# Nanobody mutations against a DUF6894 domain-containing protein

The target was a DUF6894 domain-containing protein from Alphaproteobacteria.

Target sequence: MARYTITISNGETAYEASDIVLPDPDLARDLAVKLAADLFSTRPGPFDASWNRCSVGVVSEEGEQVFEASAAEAALIERDIMRSSLESRADN

Starting nanobody (numbered sequentially along the chain): QVQLVESGGGLVQAGGSLRLSCAASGRTYYLGYMGWFRQAQGKEREFVATIKRIGGDIYYTNSVKGRFTISRDDATNTVYLQMNSLKPEDTAIYYCAATSSYSEDAAPQLEKYSYWGQGTQVTVSS

Structure prediction before any mutation:
């Protein structure tokens, strides 16, 4: 178990979800990608047009950045994850 | 877990060509940039070239522009470095490296590369 911070930013304003306890950094990346991809897909969401080019990042409790991408990139990564999961016949 | 495996290094005469390959395996869909650094004996490791997995943006250090070409095969998660018009000053250990960051400023920055291969020696004789 380790603590992670997920940040979503439009370049001016950033929202952080800190103290996210997960067993490994891949789950933190999965969560970050899911959150950013959902935000990118939501047109009438709670954010204005300044969030059209938002980004997501994951930082470990030691301060290491373990992931960073735009929302558009996160959406493409999420599709890759879903394809990989559907093709697997064993636990990951 | 991502593993990077280089191949293609060797000895070549000045003016010659070599092609380096780097195959990535594991959870590669988190990788942002995948590219090459090099380290000559007695010198610091320096950026050579990198390519972004999504979108295909390419960056080169100035000393290799026009001579080296980086490319990527998405189907095999393999990155290639075609090195033409080689000079003795290109002699170094070449390392494949990858980031988890997609930001433009990460592309040439050594400290942003978290995954590294074992290195492959390139020697260019006069």
């Amino acid at each position: 178990m380790a603590r992670y911070t997920i940040t979503i930013s439009n370049g001016e304003t950033a929202y952080e979800a800190s103290d996210i306890v997960l067993p490994d950094p891949d789950l933190a990346r999965d969560l970050a990608v899911k959150l950013a991809a959902d935000l990118f897909s939501t047109r009438p969401g709670p954010f204005d047009a300044s969030w059209n080019r938002c980004s997501v990042g994951v930082v470990s409790e030691e301060g290491e950045q373990v992931f960073e991408a735009s929302a558009a990139e996160a959406a493409l990564i999420e599709r890759d994850i879903m394809r990989s999961s559907l093709e697997s016949r064993a636990d990951n | 877990q991502v593993q990077l495996v280089e191949s293609g290094g060797g000895l070549v005469q000045a003016g010659g060509s070599l092609r380096l390959s780097c195959a990535a395996s594991g959870r590669t869909y988190y990788l942002g940039y995948m590219g090459w650094f090099r380290q000559a004996q007695g010198k610091e490791r320096e950026f050579v070239a990198t390519i972004k997995r999504i979108g295909g943006d390419i960056y080169y250090t100035n000393s290799v522009k026009g001579r080296f070409t980086i490319s990527r095969d998405d189907a095999t998660n393999t990155v290639y470095l075609q090195m033409n018009s080689l000079k003795p000053e290109d002699t170094a250990i070449y390392y494949c490296a990858a980031t988890s960051s997609y930001s433009e400023d990460a592309a040439p920055q050594l400290e942003k590369y978290s995954y590294w291969g074992q290195g492959t020696q390139v020697t260019v004789s006069s």

All structures and binding effects described here were computed, not measured.

## 1. R53P

When R53P was made, the binder was predicted to bind the target far worse. In the starting design, R53 of CDR2 formed a salt bridge with D80 on a target helix. Proline has no charge and restricts the backbone, so it may have both removed that pairing and distorted the loop. The candidate could not be placed reliably on the target, and the starting sequence remained the working design.

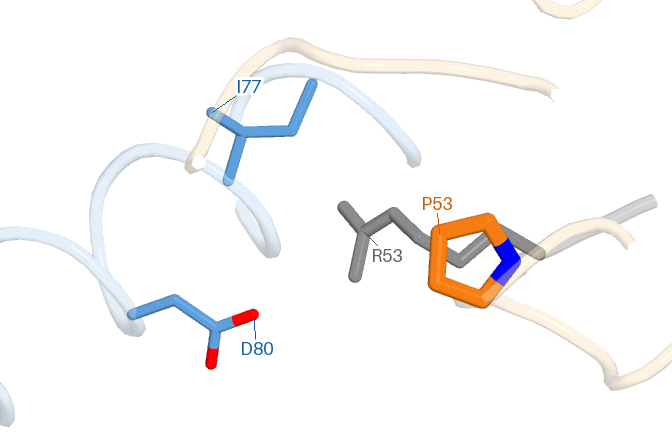
R53P beside target I77 and D80, with the old side chain gray, the new one orange and target residues blue. Only one of the repeated predictions is pictured each time, with dashes for its possible hydrogen bonds; the text follows the consensus of the predictions, so the two can differ.

## 2. S101L

With S101L in place, predicted binding rose. The CDR3 serine had made a hydrogen bond to target E68, whereas leucine lay against target Q65, F67 and E68. Binder Y102 and S103 also gained backbone hydrogen bonds to that glutamate. Covering the phenylalanine with a nonpolar side chain was probably worth more than the serine's bond, and may have seated the loop better along the target strand. This candidate became the working design.

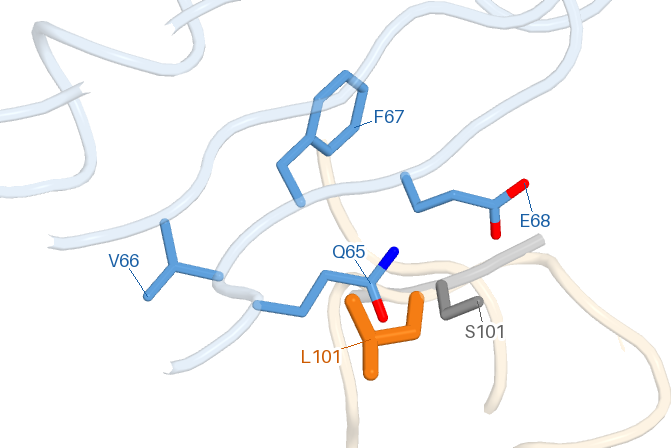
S101L with target Q65, V66, F67 and E68.

## 3. R27N+S100I+Y102K+S103R

After R27N+S100I+Y102K+S103R, the modelled complex stayed about as strong as before. Binder N27 still touched target D26 but lacked the arginine's salt bridge to D30. Binder Y102 had covered target F67, E68, A69, E73 and I77, while lysine instead reached Q65 and V66. Binder I100 rested on target R29 and F67, and positions 100 and 102 both lost their backbone pairing with target E68.

On the other hand, binder R103 formed a salt bridge with target E68 and a hydrogen bond to S55. Gains and losses may have cancelled, though their separate sizes were unknown. The working design was unchanged.

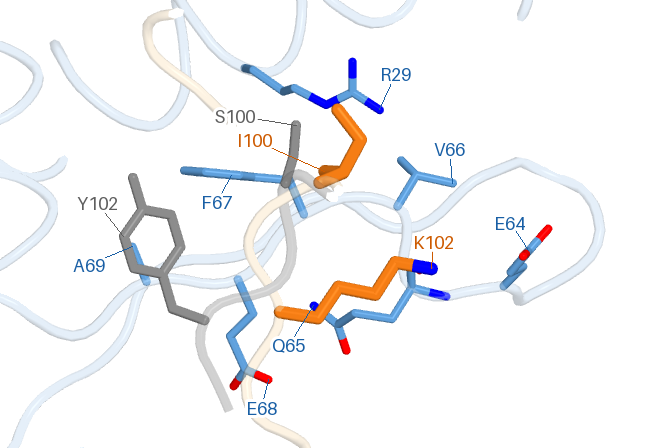
Y102K and S100I with target R29 and the stretch from E64 to A69.

## 4. S103R

Predicted affinity for the S103R variant went up. The serine had offered only a backbone hydrogen bond to target E68. Arginine kept that bond, laid its long side chain against the glutamate and added a hydrogen bond to target Q65. Its reach, and perhaps its positive charge near an acidic residue, seemed to suit this site. The working design now carried S101L+S103R.

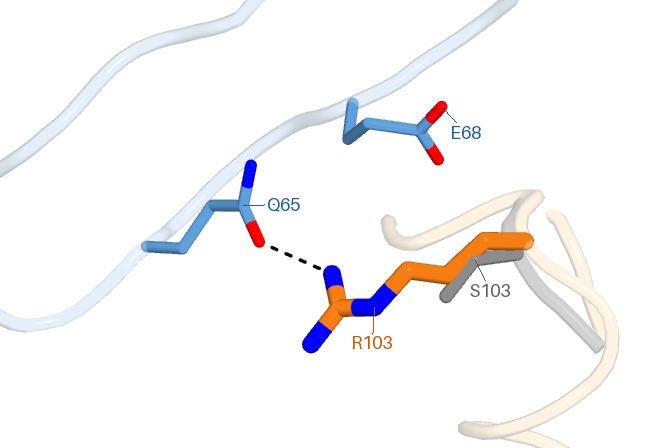
S103R beside target Q65 and E68.

## 5. G32A+K52R+I58T+R103N

Note: G32A+K52R+I58T+R103N was predicted to weaken the complex greatly. Binder N103 only grazed target E68 and lacked the arginine's hydrogen bonds to Q65 and E68. Binder R52 preserved the lysine's salt bridge with target E73, and binder positions 32 and 58 had no lasting target contact before or after. The loss at 103 was the most visible explanation, but the other mutations could have altered loop shape. The candidate was dropped.

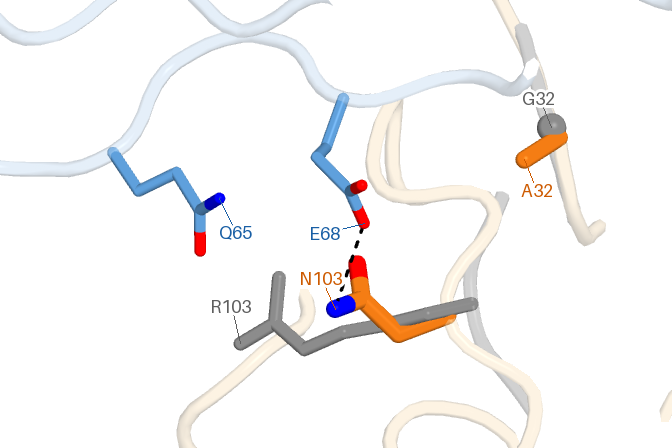
R103N and G32A, shown with target Q65 and E68.

## 6. Y29Q

When Y29Q was made, the binder was predicted to bind about equally well. The CDR1 tyrosine had leaned on target I81, and glutamine kept that contact while also touching D80. An aromatic ring therefore seemed unnecessary against this part of the helix. The working design kept Y29.

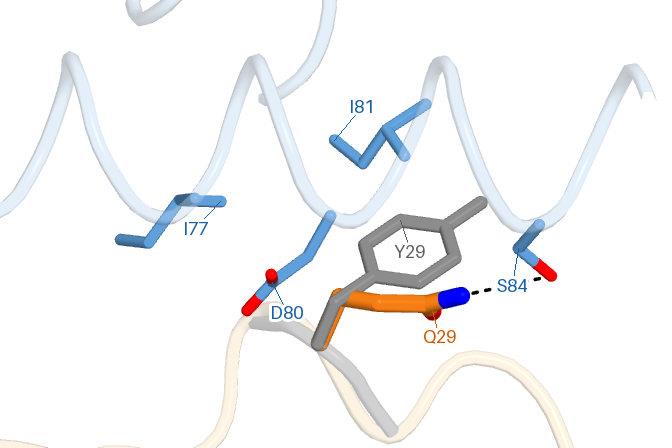
Y29Q near target I77, D80, I81 and S84.

## 7. R27L+Y30W+K52S+S100T

With R27L+Y30W+K52S+S100T in place, predicted binding fell sharply. No dependable model of the complex emerged, so only the old contacts offered clues. Binder R27 had formed salt bridges with target D26 and D30, and binder K52 with target E73; neither replacement could do so. Tryptophan also added bulk where binder Y30 sat among target R29, D30, F67, I77 and I81. Lost charge and crowding were both plausible causes, and the candidate was not kept.

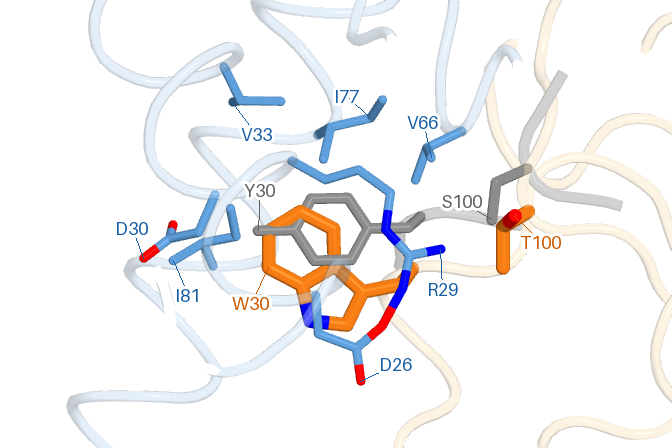
Y30W and S100T with target D26, R29, D30, V33, V66, I77 and I81.

## 8. R27S+Y29I+R53K+S100D

Owing to R27S+Y29I+R53K+S100D, the modelled complex weakened greatly. Its geometry was too uncertain to assign new contacts. Binder S27 could not replace the salt bridges to target D26 and D30, and binder K53, though still positive, had less reach toward target D80. Aspartate at binder position 100 put a negative charge where serine had met target F67 and E68. Any of these could have contributed, and the working design stayed as it was.

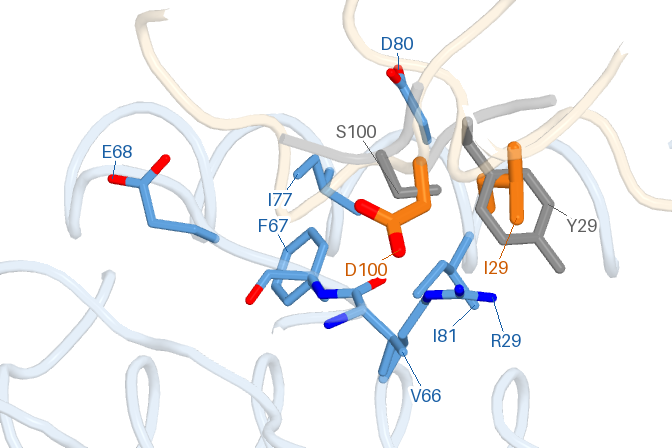
Y29I and S100D laid onto the earlier design's pose, with target R29, V66, F67, E68, I77, D80 and I81.

## 9. S100T

Predicted affinity for the S100T variant stayed about the same. Threonine preserved the backbone pairing with target E68 and exchanged the serine's contact with F67 for a hydrogen bond to the backbone of target V66. Either small hydroxyl side chain appeared to fit beside the strand. The working design retained S100.

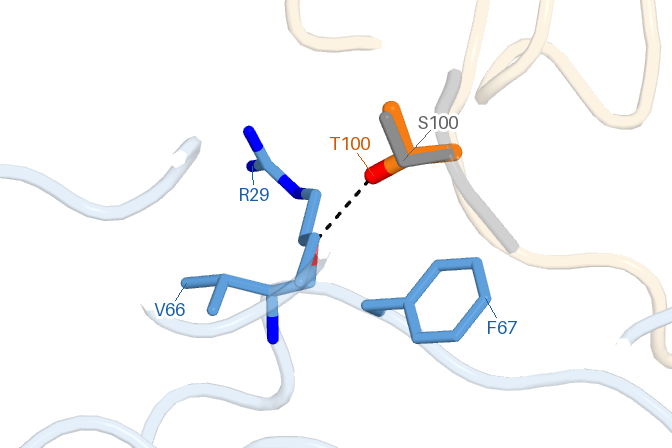
S100T beside target R29, V66 and F67.

## 10. M34L+I58T+R103N+L110P

Note: M34L+I58T+R103N+L110P was computed to weaken the complex. Binder N103 held a backbone hydrogen bond to target E68 but gave up the packing against it and the bond to Q65. Neighbouring binder Y102 also lost a backbone hydrogen bond to that glutamate. The other mutated positions had no persistent contact with the target. As in candidate 5, shortening binder R103 was the likeliest cause, although it was not isolated. The candidate was set aside.

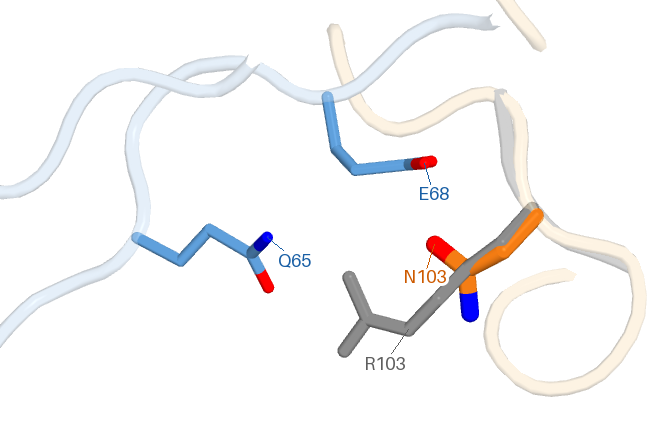
R103N with target Q65 and E68.

## 11. Y29L+R53Y+L101Q+Y115Q

When Y29L+R53Y+L101Q+Y115Q was made, the binder was predicted to bind far worse, and no trustworthy bound arrangement was found. Binder R53 had paired with target D80, binder L101 had covered target Q65 and F67, and binder Y115 had hydrogen-bonded to target R29. Removing the charge at 53 and making 101 polar plausibly hurt, but the effects could not be separated. None of these mutations was carried forward.

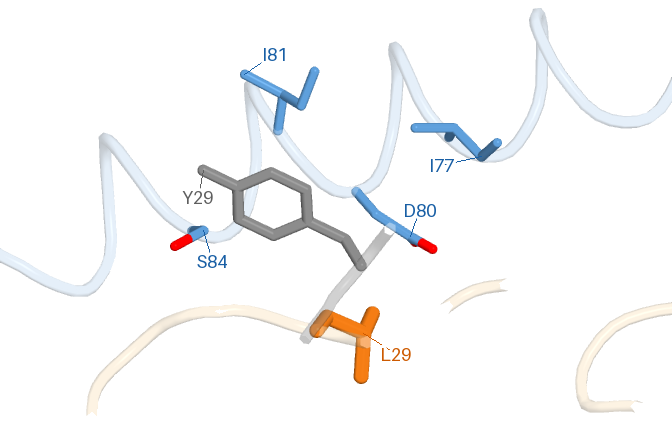
Y29L laid onto the earlier design's pose, near target I77, D80, I81 and S84.

## 12. Y29Q+Y30F+S100T+L110P

With Y29Q+Y30F+S100T+L110P in place, predicted binding rose. Binder F30 gave up the tyrosine's hydrogen bonds to target D30, kept its packing partners and added target V33. Binder T100 touched target R29 and F67 and bonded to the backbones of V66 and E68. Binder Q29 stayed on target I81, while P110 in CDR3 made no stable target contact.

Y29Q and S100T had each been neutral alone, which pointed toward Y30F, L110P or a joint effect. A ring without a hydroxyl may have better suited the nonpolar patch of target V33, F67, I77 and I81. All four mutations entered the working design.

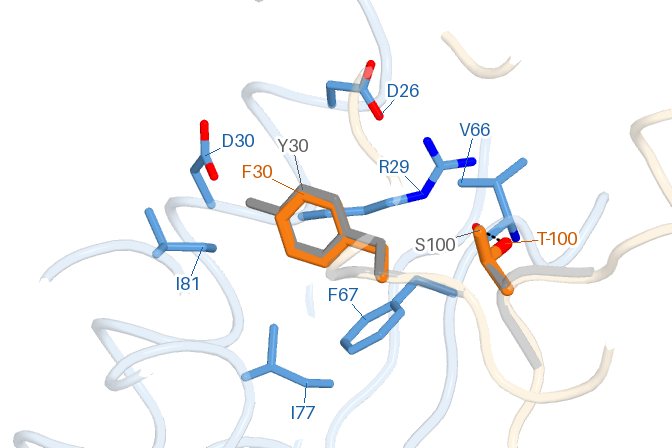
Y30F and S100T with target D26, R29, D30, V66, F67, I77 and I81.

## 13. F30W

Owing to F30W, the modelled complex weakened greatly. Tryptophan still met target R29, D30, F67 and I81, but lost V33 and I77 and picked up D26. The larger ring apparently could not settle into the nonpolar patch as phenylalanine had. The working design kept F30.

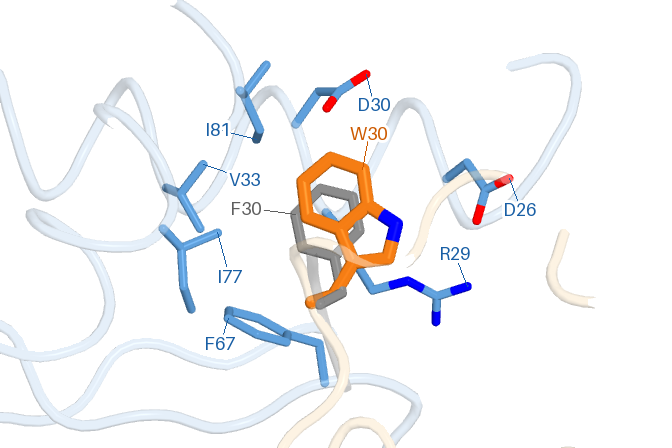
F30W among target D26, R29, D30, V33, F67, I77 and I81.

## 14. I54V

Predicted affinity for the I54V variant went down. The CDR2 isoleucine had rested against target E73 and L76, which valine scarcely reached. Being one carbon shorter probably left it too small to pack against the helix, and I54 was retained.

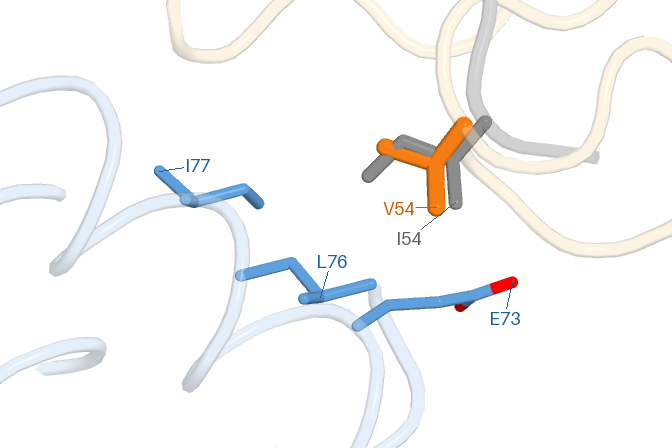
I54V beside target E73, L76 and I77.

## 15. T100I

Note: T100I was predicted to weaken the complex greatly. The candidate had no reliable placement on the target. Isoleucine is bulkier than threonine and lacks the hydroxyl that could bond to the backbone of target V66. Yet candidate 3 had tolerated I100 amid rearranged CDR3 contacts, so the penalty probably depended on how this version of the loop sat against the strand. The working design kept T100.

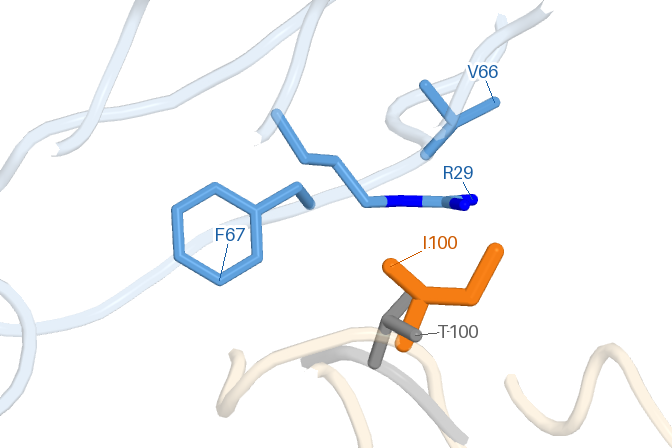
T100I laid onto the earlier design's pose, with target R29, V66 and F67.

## 16. Q29Y+F30Y+K52R+L101P

When Q29Y+F30Y+K52R+L101P was made, the binder was predicted to bind far worse, and its new contacts could not be established. The tyrosines restored residues present in earlier working designs, and K52R preserved charge. Proline replaced the leucine covering target Q65 and F67 and may have disrupted the backbone pairing on either side. That made L101P a leading suspect, though K52R had also appeared in the much weaker candidate 5. The working design was unchanged.

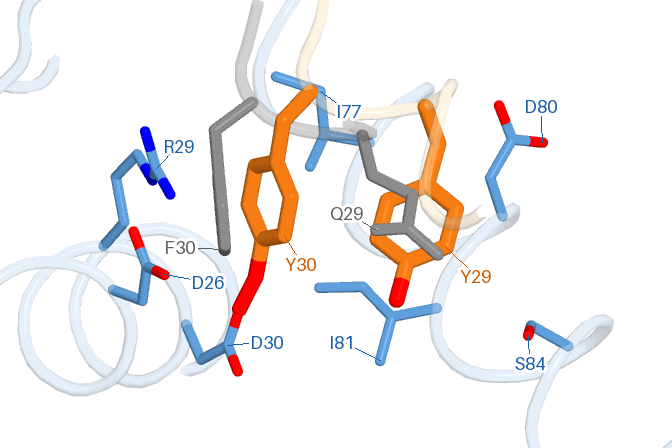
F30Y and Q29Y with target D26, R29, D30, I77, D80, I81 and S84.

## Final design and what the predictions favored

The best design was candidate 12, carrying Y29Q+Y30F+S100T+S101L+S103R+L110P relative to the start. It was predicted to bind far better than the starting nanobody, with a confidently modelled interface.

Final sequence: QVQLVESGGGLVQAGGSLRLSCAASGRTQFLGYMGWFRQAQGKEREFVATIKRIGGDIYYTNSVKGRFTISRDDATNTVYLQMNSLKPEDTAIYYCAATTLYREDAAPQPEKYSYWGQGTQVTVSS

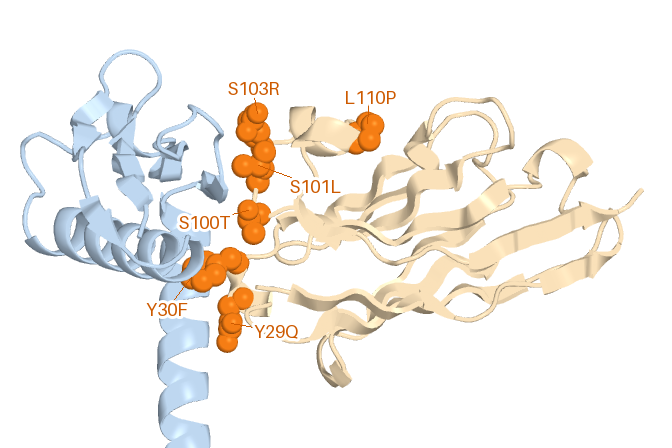
The final complex, with the target pale blue, the binder pale orange and side chains that differ from the start as orange spheres.

The predictions favored a CDR3 lying along the target strand, with binder positions 100 and 102 paired to the backbone of target E68. That arrangement suited serine or threonine at binder 100, nonpolar leucine at 101 and a long, positive arginine at 103. Binder Y102 spanned the target's strand and helix, although its contribution was never tested alone.

Against the helices, the favored binder had phenylalanine at 30 and isoleucine at 54, while 29 accepted either tyrosine or glutamine. Positive binder residues R27, K52 and R53 matched target D30, E73 and D80, respectively, though evidence for these charges came mostly from combined mutations.

In the binder, the predictions argued against tryptophan at 30, proline at 53, the shorter valine at 54 and, in the final loop arrangement, isoleucine at 100. Less directly, they disfavored aspartate at 100, proline or glutamine at 101, and asparagine at 103.